User: How can an antibody grip a helical surface where acidic and basic side chains alternate with small and polar ones? My target is a WXG100 family type VII secretion target from Bacillota.

Target sequence: MANQQKFDFDQAEGLKNKLQSEIAKIESDLKRMATMVEGVKSWWSGGSEEAFIANFQTTKGQVVTSLNKWIEDYKQLIGQIAEVKRQSDADLASKLKI

Starting antibody Fv: VH: EVQLVESGGGLIQPGGSLRLSCAASGFTISSSDMSWVRQAPGKGLEWVSVIYSAGSTSYADSVKGRFTISRDNSKNTLYLQMSSLRAEDTAVYYCAREVNINLEYWGQGTMVTVSS VL: DIQMTQSPFTLSASVGDRVTITCRASQSILLALNWYQQKPGKAPKLLIYAADVLQSGVPSRFSGSESGTDFTLTISSLQPEDFATYYCQQARDRPFTFGQGTKVEIK

Reply: It has to accommodate both charges while fitting the surface between them. All structures and outcomes here are computed predictions, untested by experiment. Numbering is sequential along each chain. Antibody residues are marked heavy-chain or light-chain; all others belong to the target.

User: Heavy-chain Asn100 rests on Thr65 and hydrogen-bonds to Ser66. What is the expected outcome of N100Q?

Reply: Predicted binding is about unchanged, so the start remains the running best. The longer amide keeps Thr65 and trades Ser66 for Lys69, which heavy-chain Ile101 releases, apparently an even exchange.

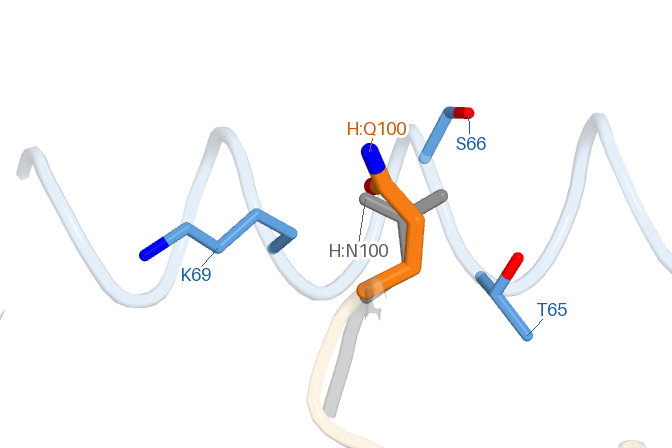
Heavy-chain N100Q beside Thr65, Ser66 and Lys69, with the old side chain gray, the new orange and target residues blue. Only one of the repeated predictions is pictured each time, with dashes for its possible hydrogen bonds; the text goes by what most predictions agree on, which may be fewer bonds.

User: Heavy-chain Asp33 pairs with Lys69, light-chain Leu31 meets Glu27 and Val64, and light-chain Arg94 pairs with Glu72. Does heavy-chain D33N + light-chain L31I + R94L at least match the running best?

Reply: No, it is predicted to fall far short, with no reliable placement. Removing salt-bridge partners for both Lys69 and Glu72 may be responsible.

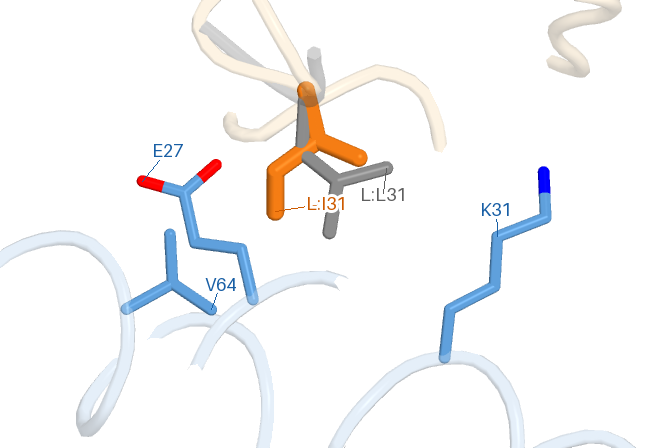
Light-chain L31I overlaid on the earlier pose, near Glu27, Lys31 and Val64.

User: Light-chain Tyr49 covers Gly61 and Thr65, Val53 touches Gln57, and Arg92 engages Glu27 and Asn68. Is light-chain Y49F + V53A + R92L a gain-of-binding design?

Reply: No, predicted binding drops sharply and the docking is uncertain. Leucine cannot reproduce arginine's salt bridge or side-chain hydrogen bonding, one possible cause.

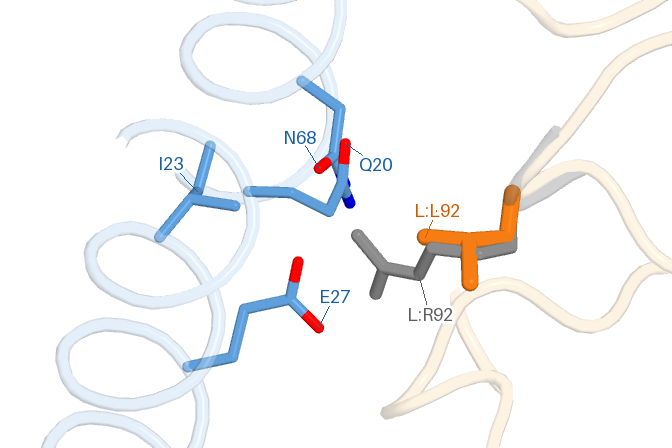
Light-chain R92L overlaid on the earlier pose, near Gln20, Glu27 and Asn68.

User: Light-chain Leu30 lies against Ala24 and Glu27, and light-chain Asp52 pairs with Lys60. What should I expect from heavy-chain D33A + light-chain L30N + D52Q?

Reply: Greatly diminished binding is predicted, without a dependable pose. Lys60 and Lys69 both lose acidic partners, and a nonpolar contact turns polar; any of these could matter.

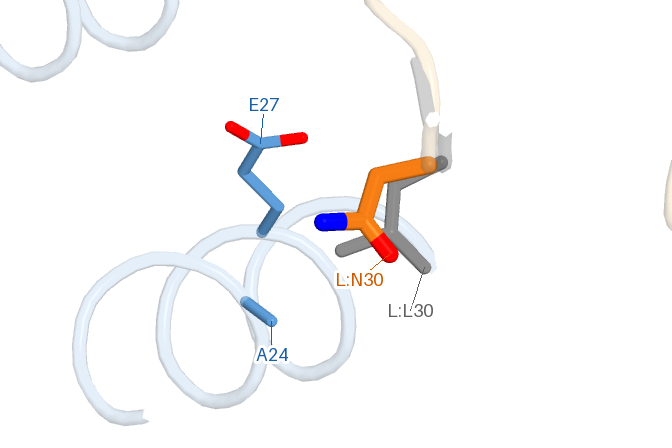
Light-chain L30N overlaid on the earlier pose, beside Ala24 and Glu27.

User: Heavy-chain Asn102 grazes Thr65. Does heavy-chain N102S + light-chain L31V + Y49F, which also alters the contacts with Val64 and Gly61, clear the bar?

Reply: No, it falls far below in the prediction, and its position is unresolved. Shorter side chains and a missing hydroxyl might loosen the fit around Val64 and Thr65.

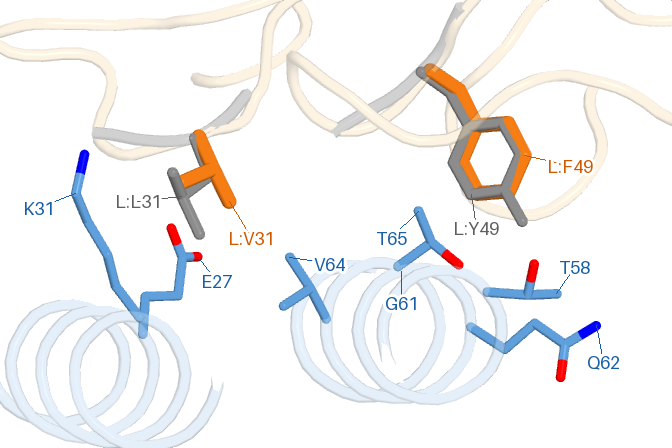
Light-chain Y49F + L31V overlaid on the earlier pose, near Glu27, Gly61, Val64 and Thr65.

User: Heavy-chain Ile101 nestles against Asn68, Lys69 and Glu72. Does I101F gain binding?

Reply: No, it is predicted to lose binding. No trustworthy pose emerges to explain why, though the ring may fit poorly among its present neighbours.

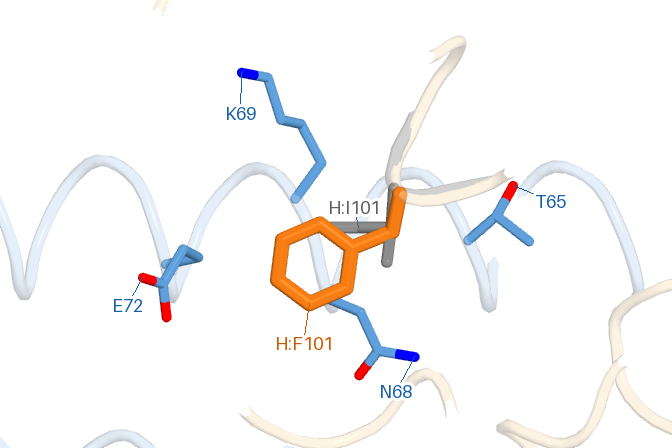
Heavy-chain I101F beside Asn68, Lys69 and Glu72.

User: Heavy-chain Ser56 touches Gln80. What is expected of heavy-chain S56I + I101M + light-chain Y49R + D52E, which also changes the partners of Glu72, Gly61 and Lys60?

Reply: Much weaker binding is predicted, with no settled pose. The new arginine could be unwelcome near Lys60, but the changes cannot be separated.

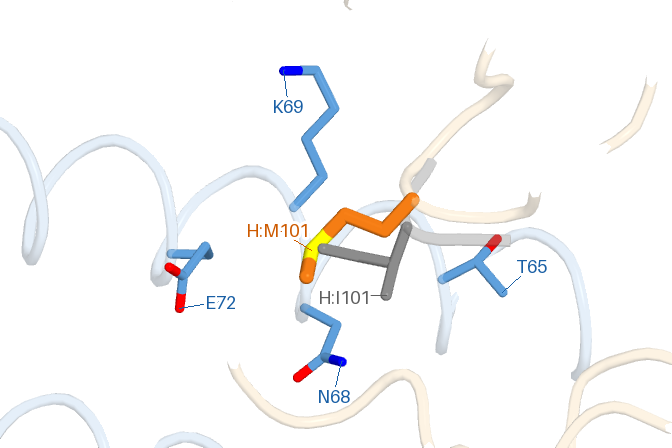
Heavy-chain I101M beside Asn68, Lys69 and Glu72.

User: Heavy-chain Asp33 pairs with Lys69 but sits near the like-charged Asp73. Is D33W at least as good as the running best?

Reply: Yes, it is predicted to match it, though it is not carried forward. Tryptophan lies across Lys69, Glu72 and Asp73. Broader packing and relief from repulsion may offset the lost salt bridges, here and between light-chain Asp93 and Lys75.

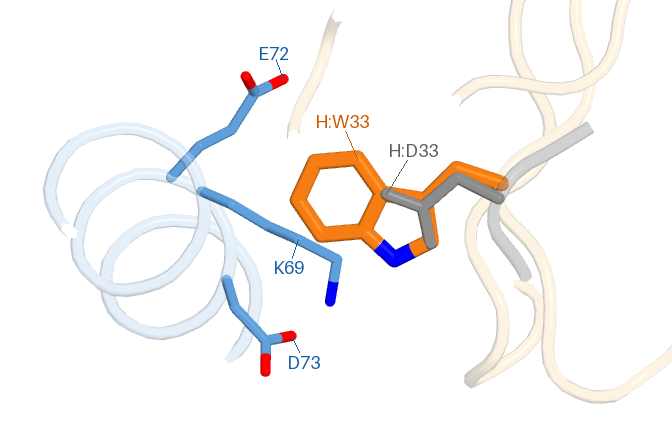
Heavy-chain D33W beside Lys69, Glu72 and Asp73.

User: Heavy-chain Tyr52 hydrogen-bonds to Glu72 and Gln76. Is heavy-chain Y52R + N100Q + I101F + light-chain L30F, also altering contacts with Thr65, Asn68 and Ala24, a gain-of-binding design?

Reply: Yes, it gains predicted binding and becomes the running best. Heavy-chain Arg52 forms salt bridges with Glu72 and Asp73, Gln100 keeps Thr65, and Phe101 keeps isoleucine's partners. Light-chain Phe30 touches Ala24. A positive charge on that acidic patch is a plausible cause, though not isolated here. I101F hurt alone, so context seems to matter.

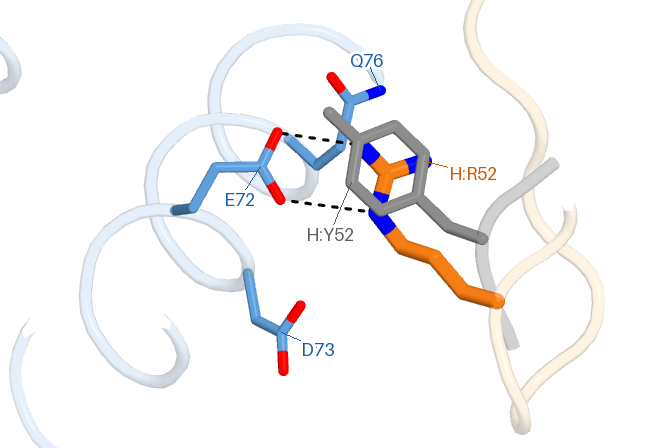
Heavy-chain Y52R beside Glu72, Asp73 and Gln76.

User: Light-chain Asp93 pairs with Lys75 while lying near Glu72. What is the likely outcome of heavy-chain F101W + light-chain D52E + D93N, which also involves the partners of Asn68 and Lys60?

Reply: Its predicted binding is far weaker, with uncertain placement. Tryptophan may be too bulky, or the lysine pairings may be disrupted.

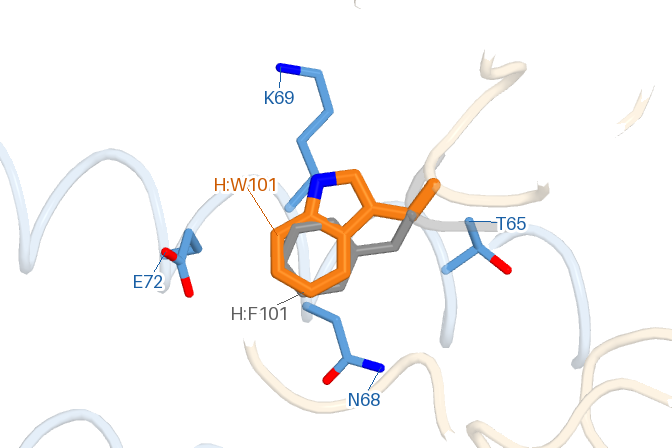
Heavy-chain F101W beside Asn68, Lys69 and Glu72.

User: Heavy-chain Ser56 now only brushes Gln80. Does heavy-chain S56T + F101D + light-chain F30L + D93E, reaching also to the contacts with Glu72, Ala24 and Lys75, clear the bar?

Reply: No, it is predicted to miss widely, and no firm pose appears. Replacing a packing ring with a negative charge beside Glu72 is a likely liability.

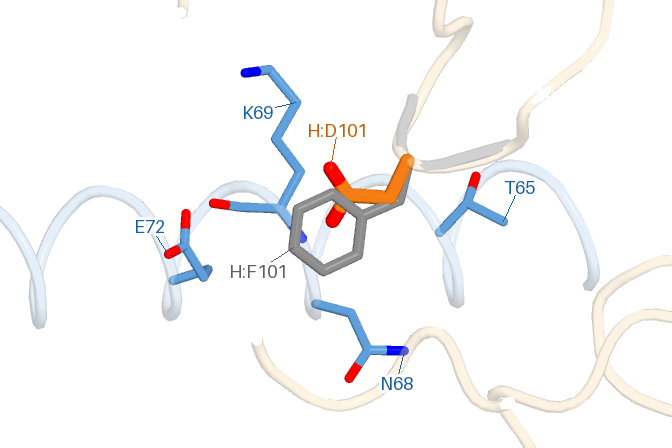
Heavy-chain F101D overlaid on the earlier pose, beside Asn68, Lys69 and Glu72.

User: Light-chain Leu31 now touches Glu27, Lys31 and Val64. Does heavy-chain D33Y + light-chain L31I + Y49L + D93F, also replacing the partners of Lys69, Gly61 and Lys75, gain binding?

Reply: No, the predicted loss is large and the docking unreliable. An aromatic was tolerated at heavy-chain position 33 earlier, which tentatively points toward the light-chain changes.

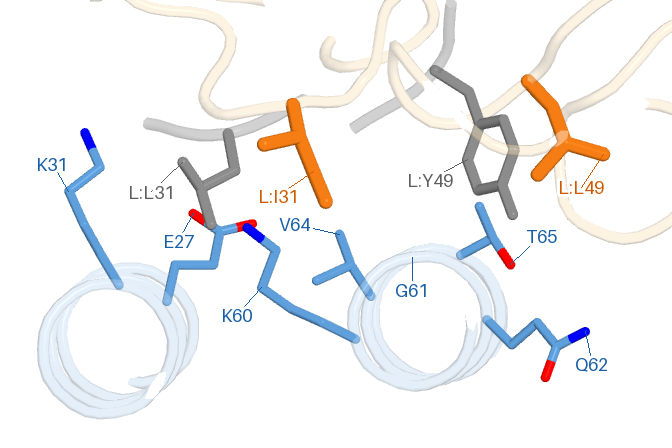
Light-chain L31I + Y49L near Glu27, Lys31, Gly61, Val64 and Thr65.

User: Light-chain Ala50 touches Val64. What about heavy-chain N102L + light-chain A50R + V53I + R94Q, which also changes residues facing Thr65, Gln57 and Glu72?

Reply: Binding is expected to diminish greatly, with no clear pose. Arginine may crowd the space alanine fills, and Glu72 loses a charged partner.

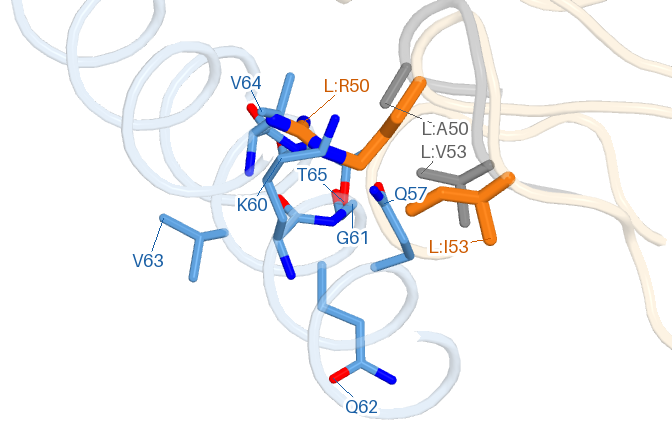
Light-chain A50R + V53I overlaid on the earlier pose, near Gln57, Gly61 and Val64.

User: Light-chain Arg92 now engages Gln20 and Glu27, while Arg94 still holds Glu72 and Leu31 meets Val64. Does light-chain L31A + R92L + R94V measure up to the running best?

Reply: No, its predicted binding is far poorer, with no credible placement. Uncharged replacements cannot pair with the glutamates, and alanine probably leaves a gap.

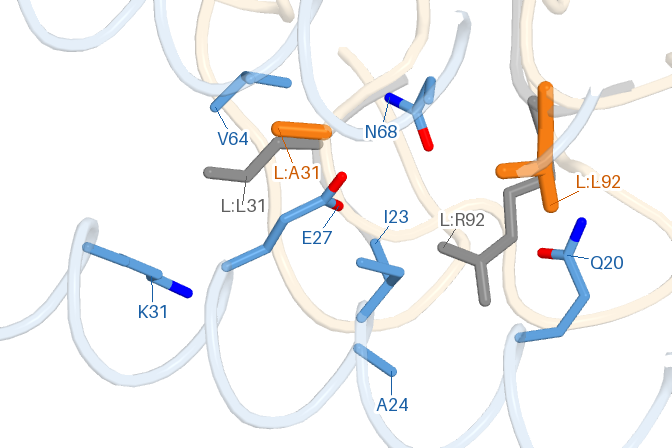
Light-chain R92L + L31A overlaid on the earlier pose, near Gln20, Glu27, Lys31 and Val64.

User: Heavy-chain Ala54 has no consistent target contact. Is A54W a gain-of-binding change?

Reply: Yes, it gains predicted binding and joins the running best. The indole hydrogen-bonds to Asp73 and lies against Asp73, Gln76 and Leu77, while heavy-chain Ser56 gains hydrogen bonds to Gln76 and Gln80. Covering this unused surface apparently outweighs light-chain packing lost at Gln20 and Glu27.

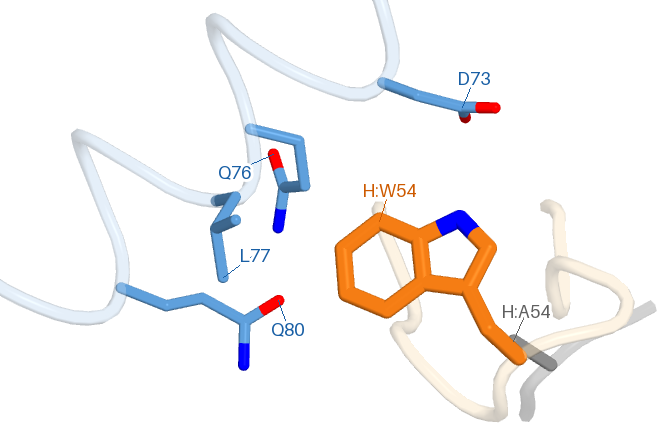
Heavy-chain A54W beside Asp73, Gln76, Leu77 and Gln80.

User: Heavy-chain Arg52 pairs with Glu72 and Asp73 and touches Gln76. What is the expected outcome of R52Y?

Reply: Much weaker binding is predicted. Tyrosine keeps only Gln76, and heavy-chain Trp54 and Ser56 lose their hydrogen bonds to Asp73 and Gln76, respectively. Arginine seems to suit this acidic patch better and to support its neighbours' contacts.

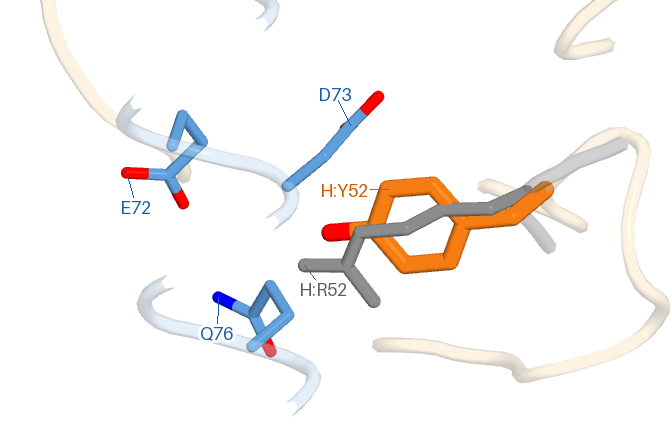
Heavy-chain R52Y beside Glu72, Asp73 and Gln76.

User: Light-chain Ala32 skims Asn68, Val53 skims Gln57, Thr58 and Gly61, and Asp93 pairs with Lys75 near Glu72. Does light-chain A32N + V53T + D93Q clear the bar?

Reply: Yes, it is predicted to surpass the running best and replaces it. Light-chain Asn32 settles against Asn68 and Thr53 against Gly61, while Gln93 gives up Lys75 and just grazes Glu72. Light-chain Phe30 gains Lys31 and Val64, and Ala91's backbone hydrogen-bonds to Asn68. Closer packing and less repulsion may explain the gain, although heavy-chain Arg52 loses its salt bridges and Trp54 its hydrogen bond.

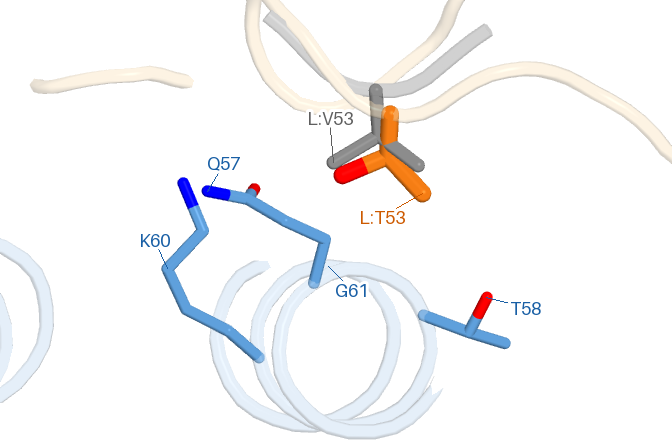
Light-chain V53T near Gln57, Thr58, Lys60 and Gly61.

User: Which design is best overall?

Reply: That one, with a confidently modelled interface and far better predicted binding than the start. It carries heavy-chain Y52R + A54W + N100Q + I101F and light-chain L30F + A32N + V53T + D93Q.

Final sequence: VH: EVQLVESGGGLIQPGGSLRLSCAASGFTISSSDMSWVRQAPGKGLEWVSVIRSWGSTSYADSVKGRFTISRDNSKNTLYLQMSSLRAEDTAVYYCAREVQFNLEYWGQGTMVTVSS VL: DIQMTQSPFTLSASVGDRVTITCRASQSIFLNLNWYQQKPGKAPKLLIYAADTLQSGVPSRFSGSESGTDFTLTISSLQPEDFATYYCQQARQRPFTFGQGTKVEIK

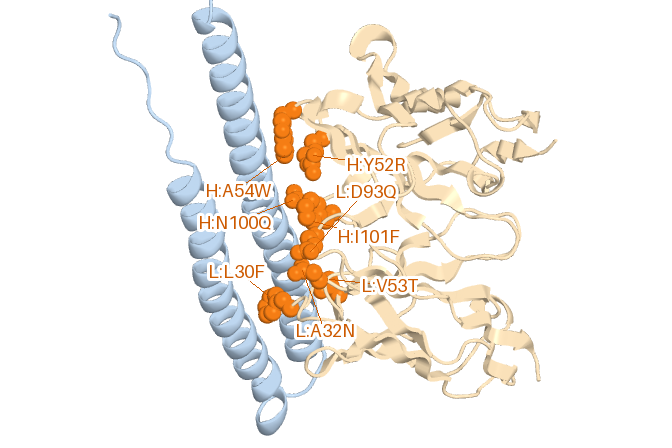
The final complex, with the target pale blue, the binder pale orange and side chains differing from the start as orange spheres.

User: What does this target want from a binder?

Reply: The predictions favor tryptophan at heavy-chain 54 against Asp73, and arginine over tyrosine at heavy-chain 52, although its salt bridges do not persist. Heavy-chain Ser56 hydrogen-bonds to Gln80, and Phe101 covers Lys69 and Glu72, but only succeeds alongside other changes.

Light-chain Phe30, Leu31, Tyr49 and Ala50 supply nonpolar packing around Gly61, Val64 and Thr65, with polar Asn32 and Thr53 nearby. Opposite charges complete the interface: light-chain Asp52 with Lys60, Glu66 with Lys31, Arg92 with Glu27, and heavy-chain Asp33 with Lys69, where tryptophan can also serve.

The predictions disfavor designs that remove the arginines at light-chain 92 and 94, alter light-chain Leu31, Tyr49 or Asp52, enlarge light-chain Ala50, or put an acid at heavy-chain 101. Those changes come only in combinations, so each individual warning is tentative.